Recognition of Ribosomal RNA Large Subunit Methyltransferase E by a Nanobody

Target, ribosomal RNA large subunit methyltransferase E: MPYKPRDYYAKKAKQEKYPARSVYKIKEADQKYRLLRRGQKVLDLGAAPGSWSKYALEKVGKNGLVVGVDLSPVKISAPNFVFLQQDIFELNPEELCEKASVSAFDAVLSDMAPKTTGDRSGDHFRSVHLAKRALEIAEKVLKPSGVFFVKVFEGEAFPGFVDEVKKRIGPVKRFRPKSTRSESREIFVLARKEK

Starting nanobody, numbered sequentially along the chain: QVQLQESGGGLVQAGGSLRLSCAVSGSTSSINILGWYRQAPGKQREFVASIINGVSINYRDSVKGRFTISRDNAKNTVYLQMNSLKPEDTAVYYCNAGPVYYPPGSPNTLYWGQGTQVTVSS

Backbone model:
């Protein structure tokens, strides 16, 4: 009997007290690729509503740091959480590091996506704009051996984006979480910075 | 409310050039991305190019190297310089504007112009 619980992960997120189901995407990736560990400094681009930041805080522990950036506020109260309410396209990476009292990050994460409009080509290219901006920030702030993990919608510009990540960060892995809805074209790109 | 008005279309021989303009007016504070789409008869509308803040630019592969998108912030106008035109570039070209992403709960509003015809003769 095929059962397709469309909201299965949404219900699970509520039961486990995460703001949104998107947390299981980072959780699956972290379990598979060990993105996050104790003591790390993590940048969460497009942090609202806070599921990835909350997960990252659990993983890095009290001696780590999570910095979240979004246009929308995040409801997280923790001494090692820093939130900047700013437009990602206007963000100054040097100013970000100063405000967070860090010189660099161990991980740069982005779950940014446009609201879908039904125009698959347009939504793809909007998603590529977000992913390219995340890459630009990551290149400036990521430590050697640091991890870059970014959502993007598959489409025409995806291979070119992967090539840019390879060139500017390092070897790429592609990841599609089990928690991703079957109709979604989202995919994640993971790379560790060489040198 | 945002209004978009395209101009610069016309008839041109293959290999020729055209420059499209799109004037943006109205309440533009929430507009991050400006772009061009095109629709040939009997086909779905397709992405051509987009620009954010003059620095983040995307092109569809079939127009890379031939088309250039640019923005004049003082005139609130976006341009599409189309060089080395081919008959397959024949379409109605639409200007498009909106935010690239929204705060939660915001309406997902994209604005479209009326379109300008580009015809490339062989």
């Amino acid at each position: 009997m095929p059962y397709k619980p469309r909201d299965y992960y949404a219900k699970k997120a509520k039961q486990e007290k995460y703001p949104a189901r998107s947390v299981y995407k980072i959780k699956e990736a972290d379990q598979k690729y060990r993105l996050l560990r104790r003591g790390q400094k993590v940048l969460d681009l497009g942090a609202a509503p806070g599921s990835w930041s909350k997960y990252a805080l659990e993983k890095v522990g009290k001696n780590g740091l999570v910095v979240g950036v979004d246009l929308s506020p995040v409801k997280i109260s923790a001494p090692n959480f820093v939130f900047l309410q700013q437009d990602i396209f206007e963000l100054n990476p040097e100013e970000l590091c100063e405000k967070a009292s860090v010189s660099a990050f161990d991980a740069v994460l982005s779950d940014m996506a446009p609201k879908t409009t039904g125009d698959r080509s347009g939504d793809h290219f909007r998603s590529v704009h977000l992913a390219k901006r995340a890459l630009e920030i990551a290149e400036k702030v990521l430590k050697p051996s640091g991890v870059f993990f970014v959502k993007v919608f598959e489409g025409e510009a995806f291979p070119g984006f992967v090539d840019e990540v390879k060139k500017r960060i390092g070897p790429v892995k592609r990841f599609r979480p089990k928690s991703t809805r079957s109709e979604s074209r989202e995919i994640f790109v993971l790379a560790r910075k060489e040198k | 409310q945002v209004q978009l008005q395209e101009s610069g279309g016309g008839l041109v021989q293959a290999g020729g050039s055209l420059r499209l303009s799109c004037a943006v007016s109205g309440s533009t504070s929430s507009i991050n991305i400006l772009g061009w789409y095109r629709q040939a008869p009997g086909k779905q509308r397709e992405f051509v190019a987009s620009i954010i803040n003059g620095v983040s630019i995307n092109y569809r592969d079939s127009v890379k190297g031939r088309f250039t998108i640019s923005r004049d912030n003082a005139k609130n106008t976006v341009y599409l310089q189309m060089n080395s035109l081919k008959p397959e570039d024949t379409a109605v070209y639409y200007c498009n504007a909106g935010p690239v992403y929204y705060p939660p709960g915001s309406p997902n509003t994209l604005y479209w112009g009326q379109g300008t015809q580009v015809t490339v003769s062989s």

All structures and outcomes here are computed, so they describe the quality of a predicted interface and rest on no experiment.

The first variant is I52R+Y101L. The nanobody's Ile52, in CDR2, packs against target Phe89 and His129, and its Tyr101, in CDR3, against target Leu130. In silico, the variant falls far below the starting design, its parent. No reliable pose emerges, perhaps because a long, charged arginine suits the aromatic patch poorly.

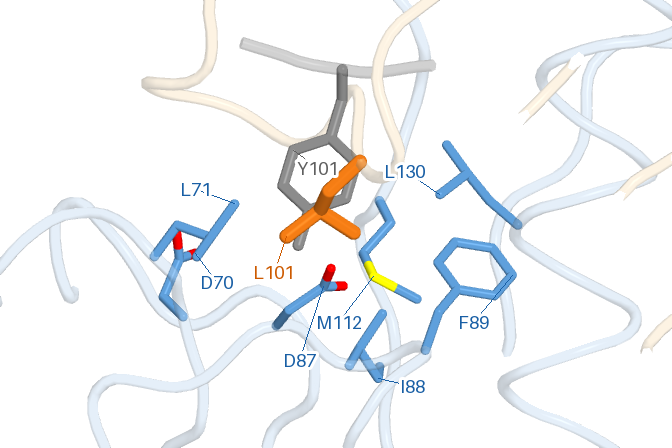
Y101L near target Phe89 and Leu130, with the old side chain gray, the new one orange and target residues blue. Throughout, dashed lines are the polar contacts of just the one model drawn; the discussion ignores those that don't recur across predictions.

N32Y+S50V replaces CDR1 Asn32, which grazes target Asp87, and CDR2 Ser50, which hydrogen bonds to target His129. The pair underperforms severely and cannot be placed with confidence. Valine has no hydroxyl to keep that bond, though the bulky tyrosine may also be responsible.

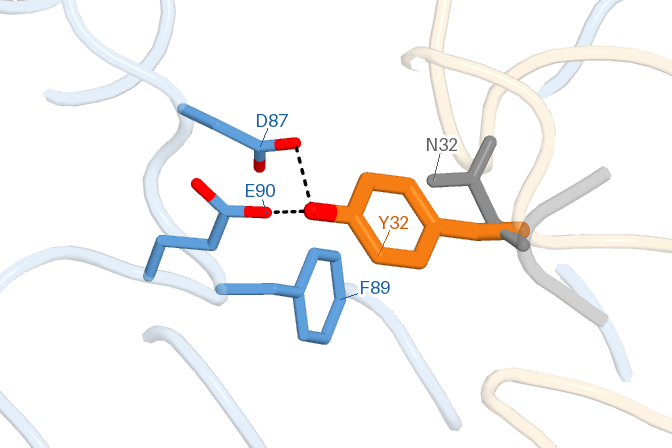
N32Y beside target Asp87, Phe89 and Glu90.

I57L+P99R+S106I alters CDR2 Ile57, which brushes target His129 and Lys132, and CDR3 Pro99 and Ser106, which respectively skim Arg126 and bond through the backbone to Lys115. It too underperforms badly, without a dependable pose. Losing proline may loosen the loop, and arginine may repel Arg126.

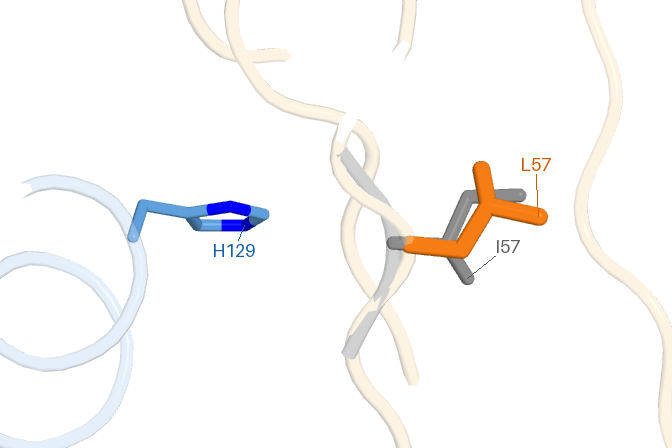
I57L near target His129, with the variant overlaid on the earlier pose.

N32K+Y101N removes the nanobody's light contact with Asp87 and its ring against Leu130. This variant outperforms the parent in silico and replaces it. Lys32 forms salt bridges with target Asp87 and Glu90, Asn101 makes a backbone hydrogen bond with Lys115, and the nanobody's Tyr102 shifts from Lys115 to Gly46 and Leu71. Charge pairing is a plausible cause, although the mutations are not tested separately.

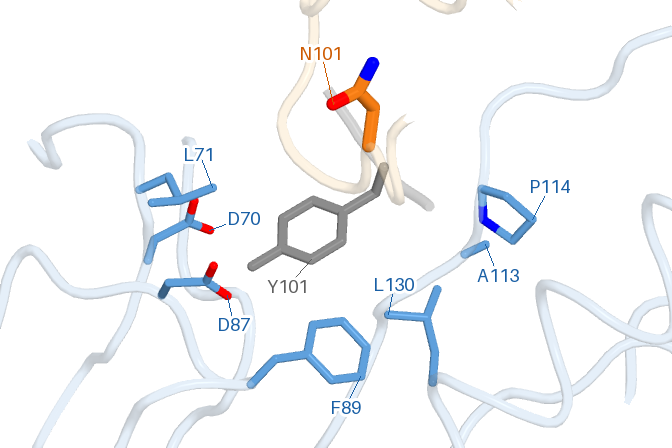
Y101N among target Asp87, Ala113 and Leu130.

I52R+S56D+N58S changes CDR2 at Ile52, on Phe89 and His129; Ser56, bonded to His129; and Asn58, which packs on target Phe125 and bonds to its backbone, His129 and Lys132. The result is far below the parent, with no trustworthy pose. Disturbing so much around His129 probably removes an anchor.

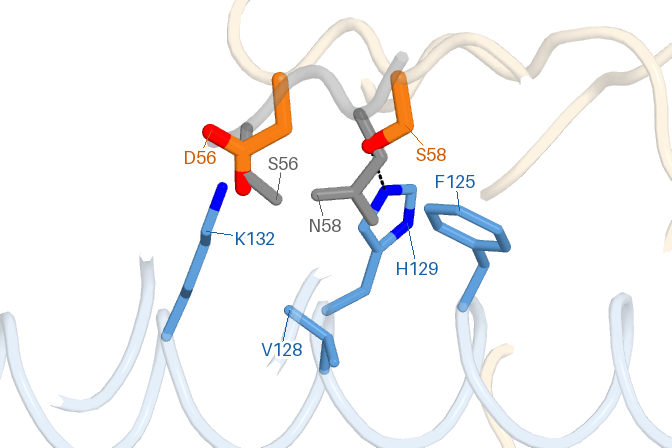
N58S and S56D near target Phe125, His129 and Lys132.

V55I+S56T+N58I changes the same Ser56 and Asn58, along with CDR2 Val55, which rests on target Phe89 and Arg133. It underperforms. Thr56 keeps the His129 bond, but Ile55 makes only glancing contact and Ile58 trades hydrogen bonds for packing that includes Val128. The added branching may fit this surface awkwardly.

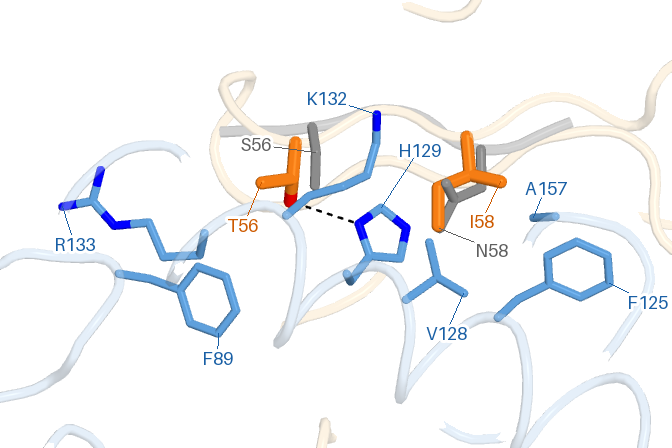
N58I and S56T against target Val128, His129 and Lys132.

I52F+N58T+N108Q again alters the residues on Phe89, Phe125 and His129, plus CDR3 Asn108, which packs on target Lys115 and bonds to its backbone. The variant underperforms heavily, and its pose is uncertain. Phenylalanine may be too large for position 52.

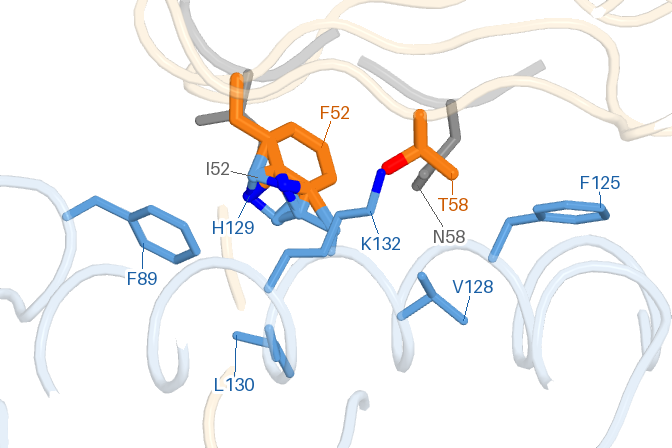
N58T and I52F near target Phe89, Phe125 and His129.

In T28I+S56N+L110S, CDR1 Thr28 has no steady contact to lose, Ser56 bonds to His129, and CDR3 Leu110 lies against target Thr117. The variant does far worse than the parent. It docks differently, with Asn56 at target Gly64 and Asn80 and neither Ile28 nor Ser110 engaged, suggesting a weakened predicted hold on the original site.

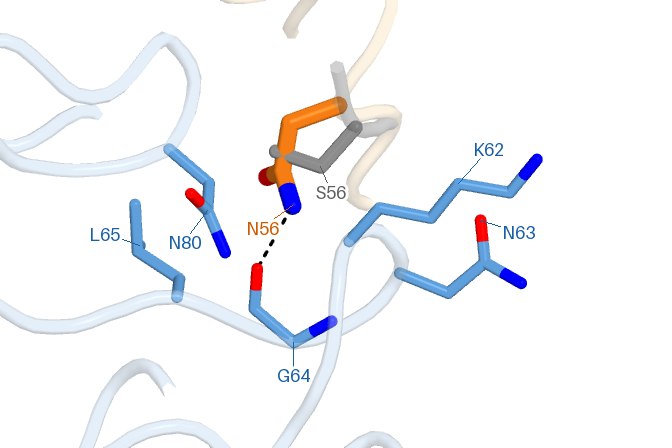
S56N near target Gly64 and Asn80, with the old binder overlaid on the new pose.

V55S+Y102Q+N108W replaces Val55 on Phe89 and Arg133, Asn108 on Lys115, and CDR3 Tyr102, which nestles among target residues including Leu71, Ile88, Met112 and Leu130. It outperforms the parent and is carried forward. Ser55 and Gln102 touch little, but Trp108 packs on Lys115 and Thr117, and the nanobody's Val100, Pro103 and Pro104 gain Arg126, Leu71 and Ser72, respectively. The broad indole and a resettled CDR3 may outweigh the lost packing.

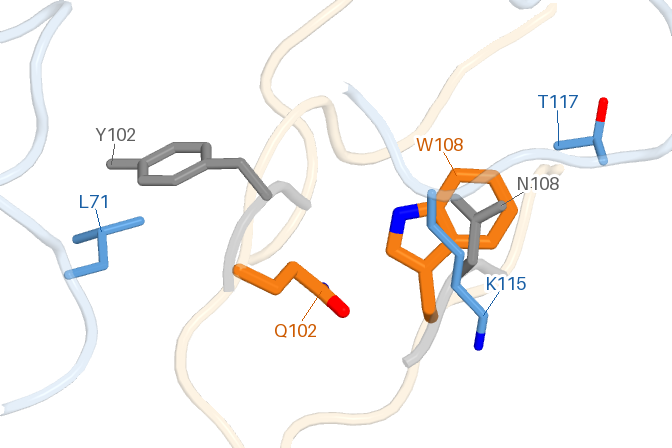
Y102Q and N108W with target Leu71, Lys115 and Thr117, the old binder overlaid on the new pose.

I52L+S56L+W108L puts leucine in place of the residues on Phe89 and His129 and of the indole on Lys115 and Thr117. It underperforms by a wide margin. Leu52 and Leu108 keep the same partners, while Leu56 packs on Phe89, Lys132, Arg133 and Glu136 without bonding to His129. Exchanging that bond for a greasy side chain among charges is a likely cost.

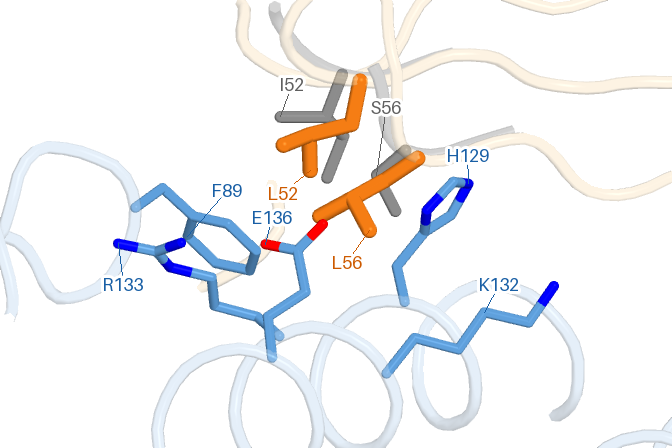
S56L and I52L near target Phe89, His129 and Glu136.

S56G+N58V removes both CDR2 side chains' hydrogen bonds to His129. The variant underperforms. Gly56 hardly reaches the histidine, and Val58 offers only packing, from Phe125 to Lys132, which apparently does not make up the loss.

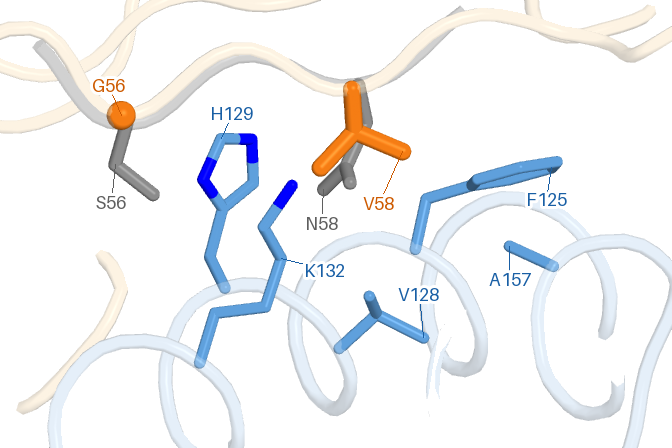
N58V and S56G beside target Phe125, His129 and Lys132.

N101K+Q102M changes CDR3 residues that now only graze target Leu71, Ser72 and Leu130. It performs on a par with the parent, which is retained. Both new side chains also touch lightly, probably explaining the tolerance.

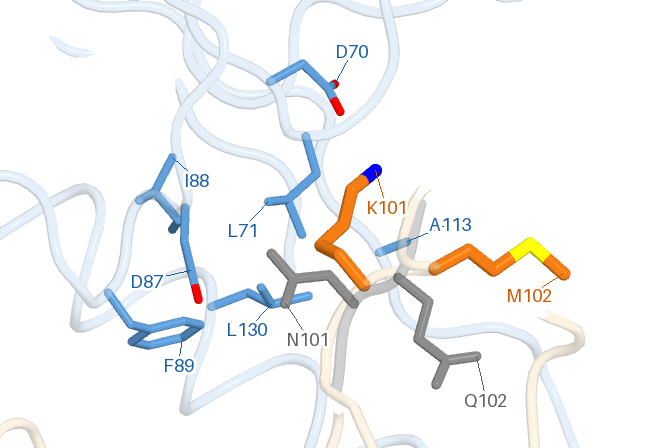
N101K and Q102M near target Asp70, Leu71 and Leu130.

N53R+N58L replaces CDR2 Asn53, at the fringe of target Phe89 and Glu90, and Asn58, bonded to Phe125, His129 and Lys132. The outcome is essentially unchanged, and the parent stays. Arg53 bonds to the Phe89 backbone, and Leu58 packs on Phe125, Val128, His129 and Lys132. These gains may offset the lost asparagine bonds.

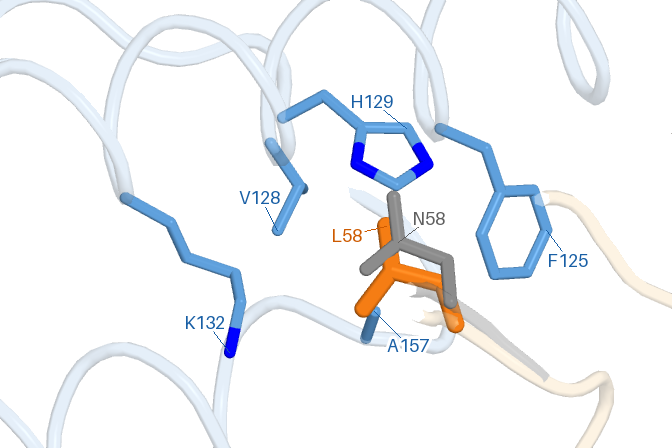
N58L against target Phe125, Val128, His129 and Lys132.

I52S+W108F shrinks the side chains on Phe89 and His129 and on Lys115 and Thr117. The variant matches the parent without displacing it. Both residues keep their partners, suggesting that position 52 accepts something smaller and that another aromatic ring can serve at 108.

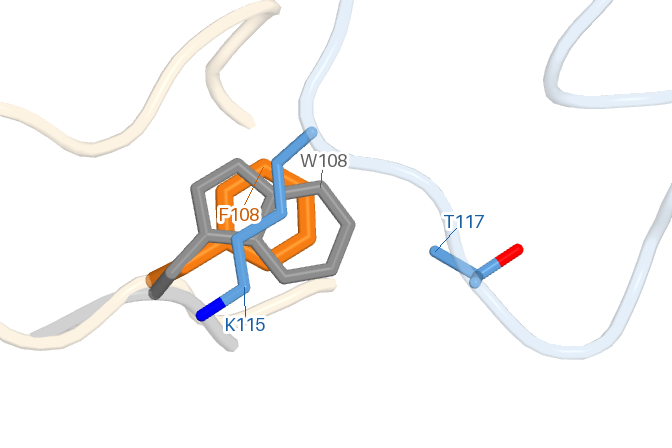
W108F beside target Lys115 and Thr117.

N58Y+L110E replaces Asn58, with its bonds around His129, and Leu110, now just skimming Thr117 and Arg126. It outperforms in silico and becomes the parent. Tyr58 spreads over target Phe125, Val128, His129, Lys132 and Ala157, while Glu110 forms a salt bridge with Arg126. Framework Tyr37 and Phe47 also gain packing on target Gly122 and Ser121. Broader coverage of the helix and charge pairing may both contribute.

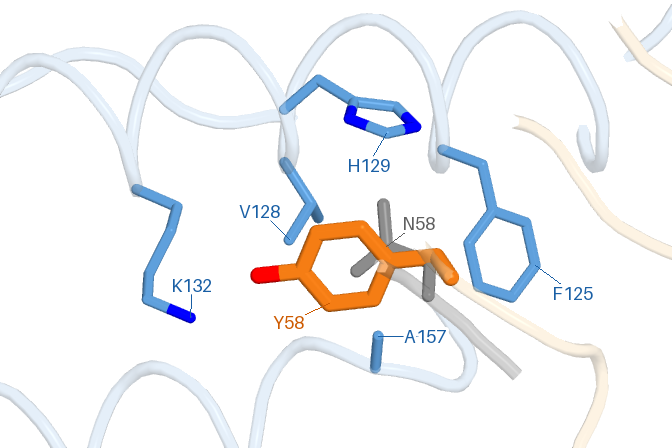
N58Y against target Phe125, Val128, His129, Lys132 and Ala157.

Y58R+N101D removes that ring and changes Asn101, which now packs on target Met112 and Leu130 and bonds to the Ala113 backbone. The variant underperforms sharply and yields no credible pose. Arginine may repel Lys132, and aspartate may be costly to bury beside nonpolar residues.

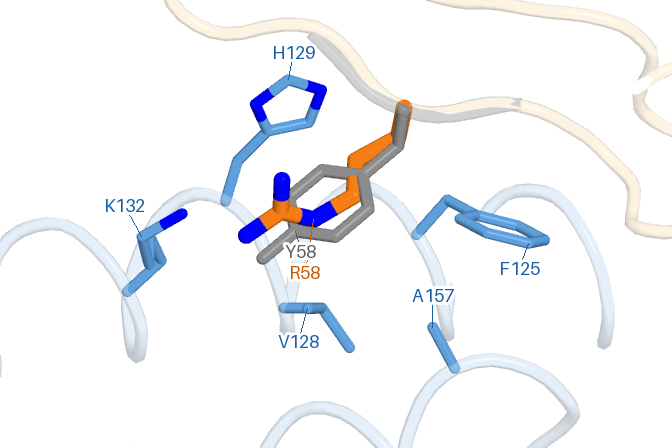
Y58R near target Phe125 and Lys132, with the variant overlaid on the earlier pose.

I52M+S56F+E110F changes the nanobody's packing on Phe89, its Ser56 bond to His129 and its salt bridge to Arg126. It lands far below the parent, with no convincing pose. Phenylalanine can supply neither polar interaction, a likely cause.

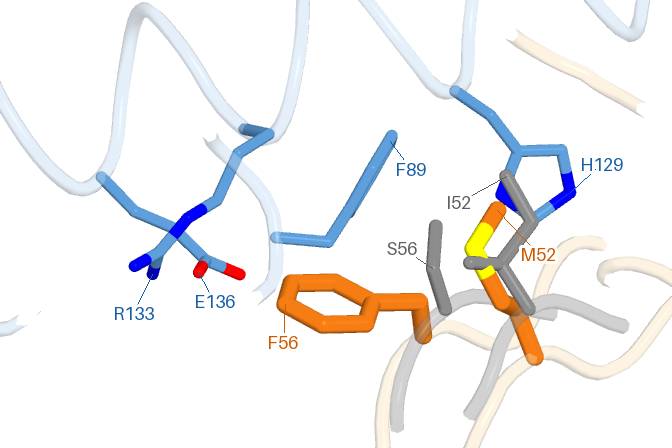
S56F and I52M near target Phe89, His129 and Arg133.

S56D+Y58D substitutes acids for the serine bonded to His129 and the ring across the helix. It underperforms. Asp58 forms a salt bridge with Lys132 but covers less surface, and Asp56 sits near the like charge of target Glu136. Repulsion and lost packing probably outweigh the new pairing.

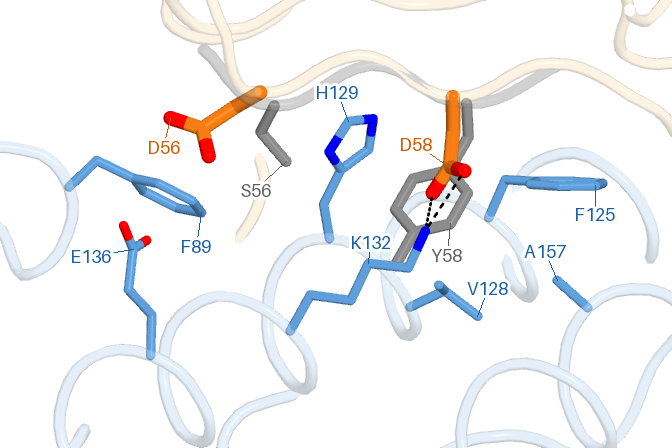
Y58D and S56D near target His129, Lys132 and Glu136.

The best design carries N32K+V55S+N58Y+Y101N+Y102Q+N108W+L110E. It far outperforms the start in silico, and its predicted interface is confident.

Final sequence: QVQLQESGGGLVQAGGSLRLSCAVSGSTSSIKILGWYRQAPGKQREFVASIINGSSIYYRDSVKGRFTISRDNAKNTVYLQMNSLKPEDTAVYYCNAGPVNQPPGSPWTEYWGQGTQVTVSS

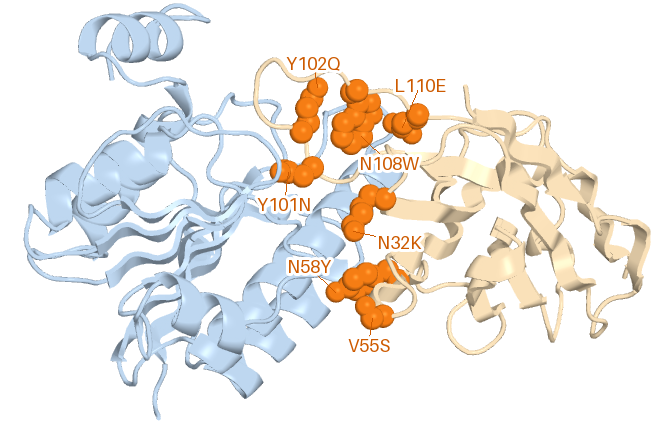
The final complex, with the target pale blue, the nanobody pale orange and the mutated side chains as orange spheres.

The predictions favor a binder centered on the target helix bearing Phe125, Arg126 and His129. Small hydroxyl side chains at nanobody positions 50 and 56 bond to His129, isoleucine or serine at 52 lies against Phe89, and tyrosine at 58 covers the helix, supported by framework Tyr37 and Phe47. Complementary charges flank this core: lysine at 32 for target Asp87 and Glu90, and glutamate at 110 for Arg126. CDR3 does well with an aromatic at 108 against Lys115, and with asparagine and glutamine at 101 and 102, which in the final model bond to the Ala113 backbone.

The predictions disfavor bulkier residues at 52, charges at 58 and any replacement tried for Ser56, since every variant with such a change underperforms. Because mutations always come in groups, these preferences are inferred from patterns and are not isolated effects.